Reshaping a minibinder for an MFT-like protein

The starting design is a 73-residue minibinder that sets a strand, two helices and a connecting loop against an MFT-like protein from flowering plants (Mesangiospermae). All structures and binding outcomes here come from computation, not measurement.

Target sequence: MAASVDPLVVGRVIGEVLDMFVPSVNMSVYYGPKHVTNGCDIKPSMAVNPPKITLTGHTDELYTLIMIDPDAPSPSEPSMREWIHWMVLDIPGGTNPTRGKEILPYMGPRPPVGIHRYILVLFQQKASLGMVEQPPTRANFNTRFFAGHFNLGLPVATIYFNSQKEPANRRR

Starting binder sequence: MRDEYEETFLGTEFAEQVEGSRISDAEVLRYIVRWLSLHYGPQDIDDYRLDIREDEDEDGEPVVNIYLLKRRQ

The binder's second helix lies across a greasy patch formed by target Val5, Val9, Ile14 and Met20. Its first helix reaches target Pro75 and Ile115, while the loop between the helices hydrogen-bonds to target Arg12 and Glu16. Each round makes one or two replacements in the parent, meaning the best design so far.

Round 1 tries Thr8Ser in the binder's first strand. According to the prediction, this variant binds better than the parent. Threonine only grazes target Ala2 and Ala3, whereas serine settles against Ala2, perhaps because losing a methyl group allows a closer approach. The replacement is kept.

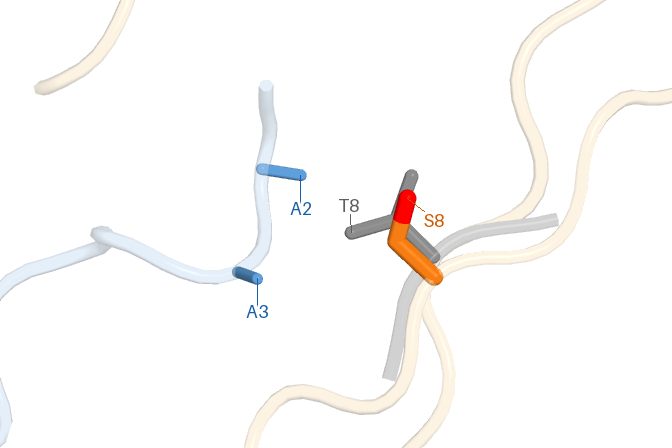
Thr8Ser beside target Ala2 and Ala3, with the old side chain gray, the new one orange and target residues blue. Each close-up shows one of several predicted models, with close polar atoms joined by dashes; the discussion ignores those that don't recur across predictions.

Round 2 makes Leu10Lys in the same strand, and predicted binding afterward is far weaker. Leucine rests against target Ala2, Val5 and Val10, but with lysine the binder has no reliable placement. A charge is probably unwelcome among these nonpolar side chains. Leucine stays.

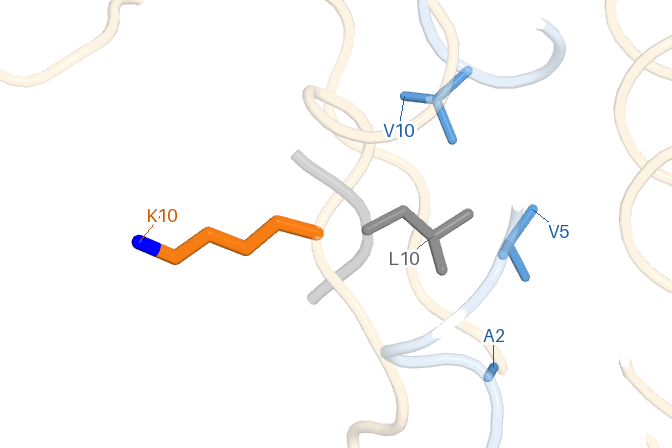
Leu10Lys, laid onto the parent's pose, with target Ala2, Val5 and Val10.

Round 3 pairs Phe14Tyr in the first strand with Glu61Asn in the third. Together they improve modelled binding. Both positions still touch target Ile115, and position 14 still meets target Asn162, while binder Ser8 loses its contact with target Ala2. These contacts do not explain the gain, and neither replacement can be credited alone. Both carry forward.

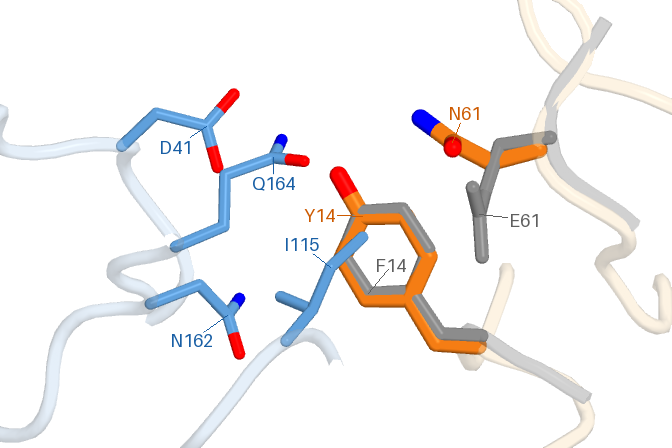
Phe14Tyr and Glu61Asn with target Asp41, Ile115, Asn162 and Gln164.

Round 4 combines Glu19Gly in the first helix with Ile23Lys in the loop. The expected effect on affinity is strongly detrimental. In the parent, Glu19 touches target Ser76, and Ile23 nestles against target Arg12 and Gly15, its backbone hydrogen-bonded to the arginine. The variant yields no trustworthy pose and is dropped. Glycine may loosen the helix, or lysine may repel the arginine.

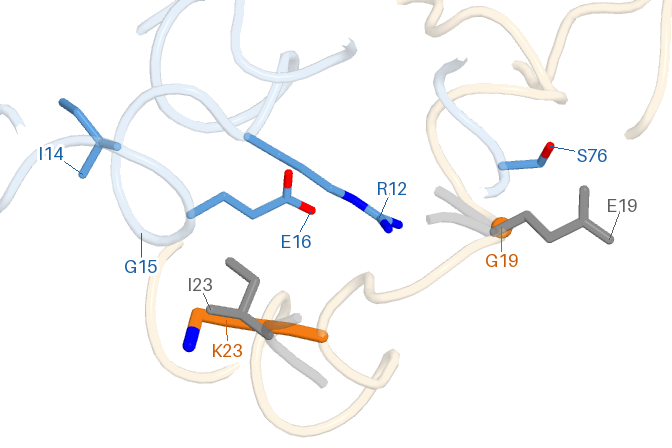
Glu19Gly and Ile23Lys with target Arg12, Gly15, Glu16 and Ser76.

Round 5 brings Glu13Gln in the first strand and Arg34Met in the second helix. Relative to the parent, computed binding improves. Position 13 trades a salt bridge with target Arg12 and contact with target Val10 for hydrogen bonds to that arginine and the backbone of target Gly11. Position 34 still leans on target Met20, plausibly a better neighbor for methionine than for a charged residue. Binder Arg22 loses a hydrogen bond to the backbone of target Glu16 but also escapes the like charge of target Arg144. Either replacement could be responsible, and both are kept.

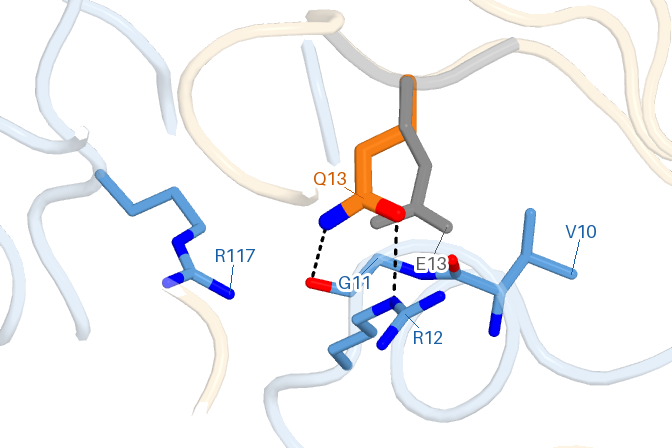
Glu13Gln with target Val10, Gly11, Arg12 and Arg117.

Round 6 tests Tyr40His in the second helix. The variant is predicted to bind about as well as the parent. Tyrosine touches target Met1, while histidine finds no lasting partner, suggesting that this contact at the chain's tip is worth little. The parent stands.

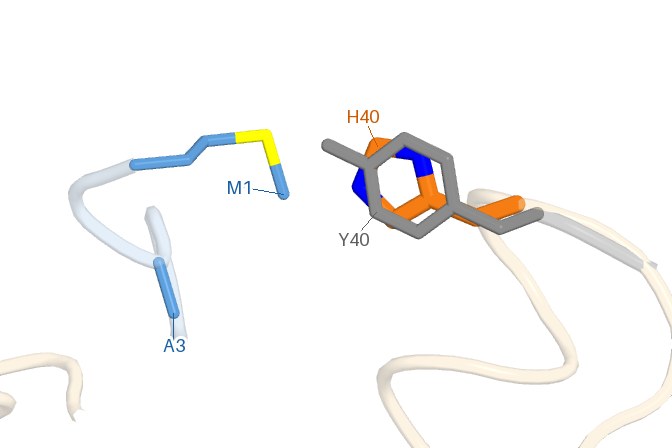
Tyr40His with target Met1 and Ala3.

Round 7 puts Tyr31Val and Leu36Tyr into the second helix. Modelled binding after these replacements is weaker. Binder Tyr31 covers target Ile14, Gly15 and Met20, whereas the smaller valine meets Val9 and Ile14. At position 36, tyrosine presses on target Val5, which leucine only brushes. Losing the broad ring at 31 may be the cost, though added bulk at 36 could also matter. Neither is kept.

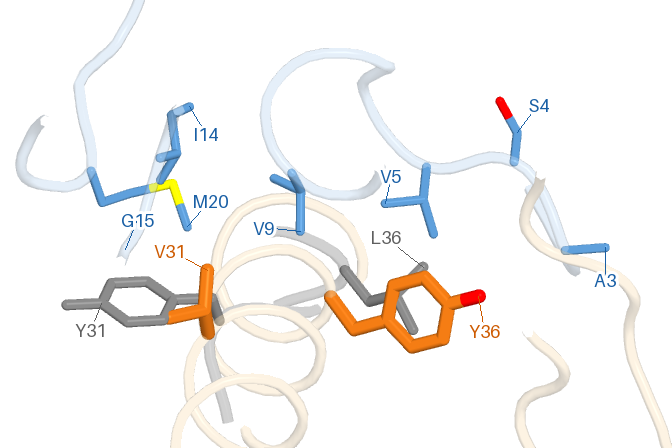
Tyr31Val and Leu36Tyr with target Val5, Val9, Ile14, Gly15 and Met20.

Round 8 makes Asp25Ser and Tyr31Asp in the same helix. The pair sharply weakens predicted binding, leaving no dependable pose. Serine cannot reproduce the salt bridge from binder Asp25 to target Arg12, and aspartate puts a charge where the ring covered target Ile14, Gly15 and Met20. Either could be damaging, and the parent remains.

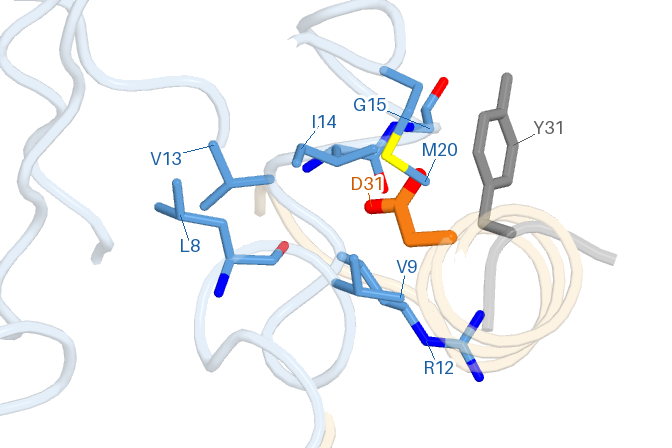
Tyr31Asp, laid onto the parent's pose, with target Val9, Arg12, Ile14, Gly15 and Met20.

Round 9 joins Tyr14Glu in the first strand to Leu38Asn in the second helix. The computed effect on affinity is heavily unfavorable. In the current parent, Tyr14 hydrogen-bonds to target Asp41 and lies against target Ile115 and Asn162. Glutamate keeps only the Ile115 contact, and asparagine hardly reaches target Met20, where leucine sat. Binder Glu16 also loses its hold on target Gly114 and Ile115, and binder Asn61 leaves Ile115. Stripping nonpolar surface from two patches probably explains the drop. Both replacements are discarded.

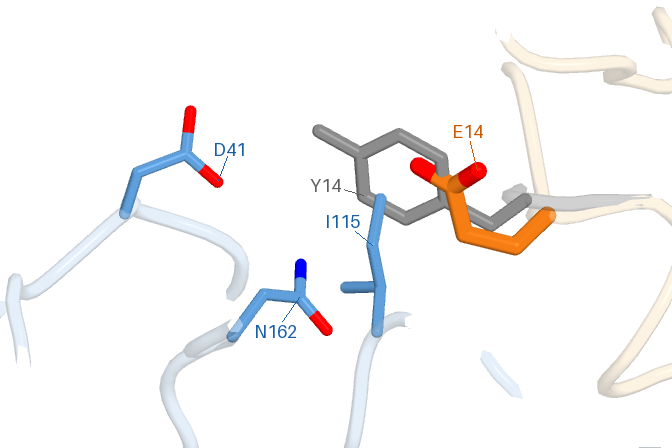
Tyr14Glu with target Asp41, Ile115 and Asn162.

Round 10 tries Tyr14Glu with Leu36Tyr. Compared with the parent, predicted binding deteriorates. Binder Tyr36 again gains contact with target Val5, but position 14 again keeps only target Ile115, and binder Glu16 loses the same contacts. That repetition suggests glutamate at 14 unsettles its neighborhood, although it is not tested alone. The parent is retained.

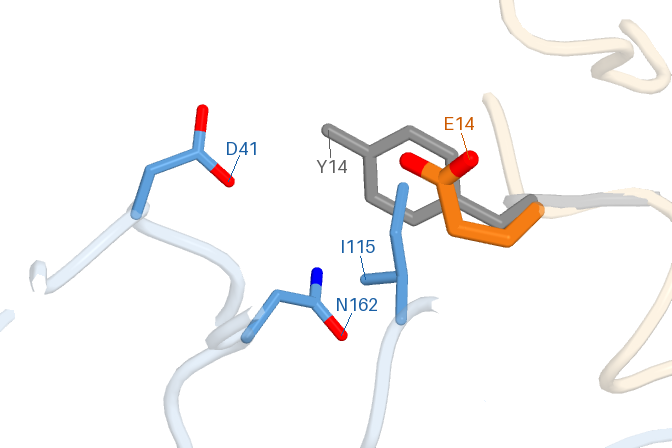
Tyr14Glu beside target Asp41, Ile115 and Asn162.

Round 11 places Thr12Tyr and Tyr14His in the first strand. By the prediction, this variant binds much like the parent. Position 12 only skims target Val10 with either side chain. Histidine keeps target Ile115 but gives up Asp41 and Asn162, hinting that a ring at 14 matters more than the hydrogen bond. The parent stays.

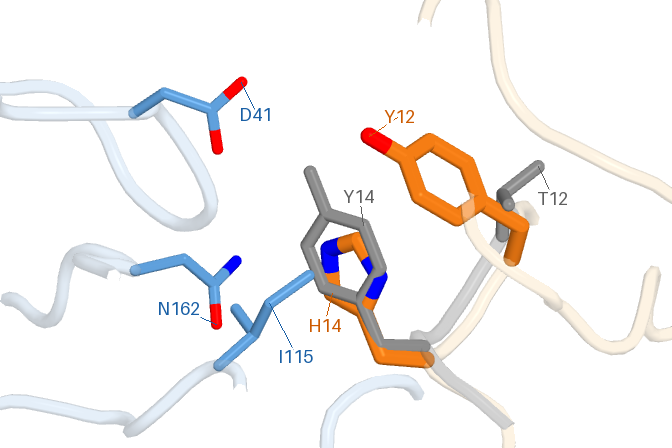
Thr12Tyr and Tyr14His with target Asp41, Ile115 and Asn162.

Round 12 makes Glu16Asp in the first helix and Val28Glu in the second. Binding afterward is expected to be far weaker. Binder Glu16 lies along target Pro75 and Gly114 and hydrogen-bonds to the backbone of target Ile115, while binder Val28 rests on target Arg12. The variant cannot be placed with confidence and is dropped. Aspartate may be too short, or glutamate may suit the snug site at 28 poorly despite the nearby positive charge.

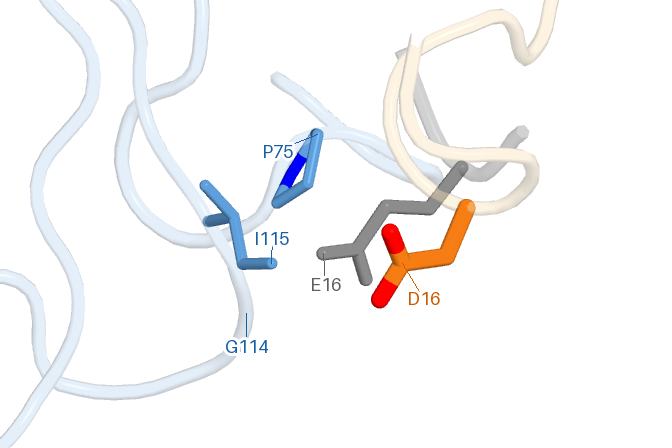
Glu16Asp, laid onto the parent's pose, with target Pro75, Gly114 and Ile115.

Round 13 combines Ile23Val in the loop with Asp25Leu in the second helix. They greatly weaken modelled binding, and no convincing pose emerges. Valine trims a side chain that fits against target Arg12, Gly15 and Glu16, and leucine removes the salt bridge to that arginine. As in round 8, losing binder Asp25 is a plausible but unisolated cause. Neither replacement is kept.

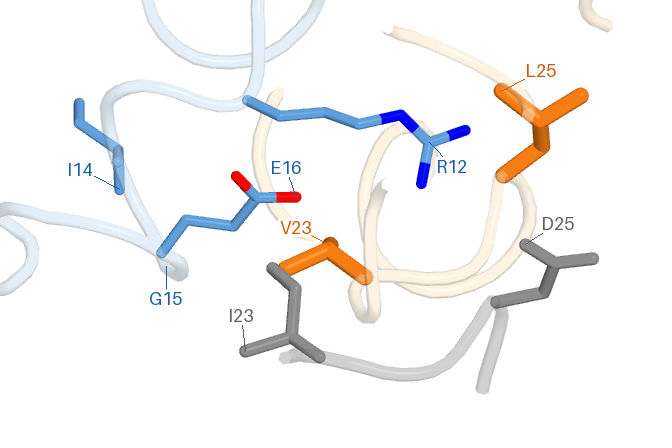
Ile23Val and Asp25Leu with target Arg12, Ile14, Gly15 and Glu16.

Round 14 pairs Gln13Asn in the first strand with Val28Tyr in the second helix. The predicted effect on affinity is beneficial. The shorter asparagine gives up target Gly11 and Arg12 and hydrogen-bonds to the backbone of target Val10. Tyrosine retains valine's contact with Arg12 while also touching Val10 and bonding to its backbone. Elsewhere, binder Leu36 gains target Val5, and binder Val18 leaves target Arg12. A firmer grip around Val10 may account for the pair's gain, and both carry forward.

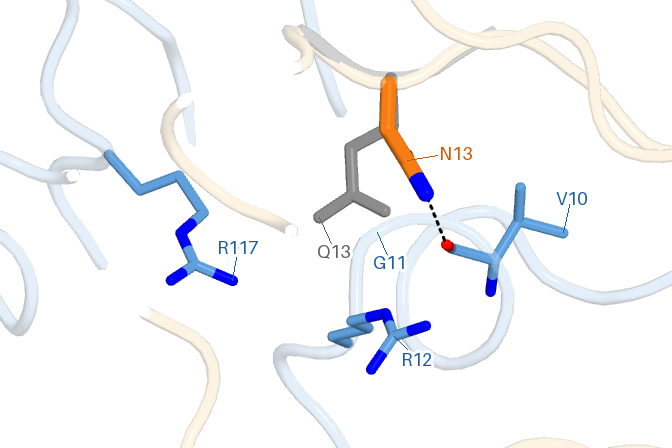
Gln13Asn with target Val10, Gly11, Arg12 and Arg117.

Round 15 makes Glu6Ala and Leu10Arg in the first strand. Relative to the parent, computed binding deteriorates severely, with no reliable pose. Alanine lacks the side chain with which binder Glu6 can hydrogen-bond to the backbone of target Met1, and arginine brings a charge where leucine meets target Val5. The echo of round 2 casts suspicion on position 10, though both may contribute. The parent stands.

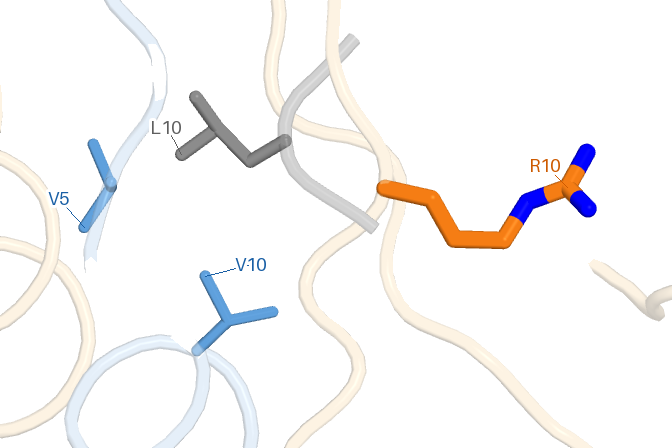
Leu10Arg, laid onto the parent's pose, with target Val5 and Val10.

The best design is therefore the one from round 14, carrying Thr8Ser, Glu13Asn, Phe14Tyr, Val28Tyr, Arg34Met and Glu61Asn. It is predicted to bind far better than the start, with a confidently modelled interface.

Final binder sequence: MRDEYEESFLGTNYAEQVEGSRISDAEYLRYIVMWLSLHYGPQDIDDYRLDIREDEDEDGNPVVNIYLLKRRQ

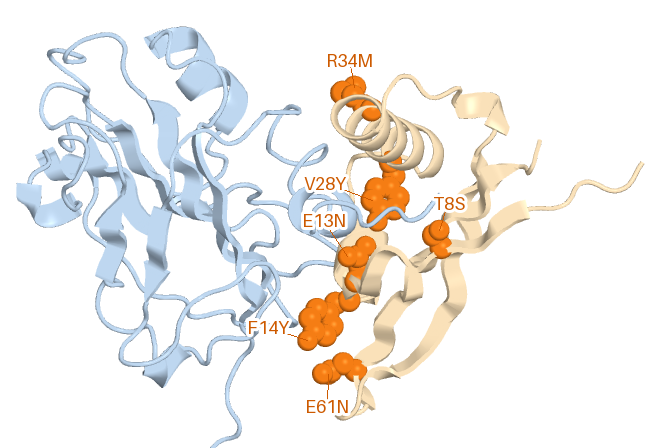
The final complex, with the target pale blue, the binder pale orange and side chains that differ from the start as orange spheres.

The predictions favor a binder that covers the target's greasy patch with nonpolar or aromatic side chains: Leu10, Trp35 and Leu36 around target Val5, Tyr31 over target Ile14, and Met34 and Leu38 on target Met20. They also favor a ring at binder position 14 against target Ile115, and binder Asn13 and Tyr28 together bonding to the backbone of target Val10.

The best models keep binder Ile23 and an acidic Asp25 at target Arg12, and the long, polar binder Glu16 and Gln17 at the backbone of target Ile115. The clearest thing to avoid is a positive charge at binder position 10. Paired replacements also argue, less directly, against acids at 14, 28 and 31, a small polar residue at 38, shorter side chains at 16 and 23, and losing the acid at 25.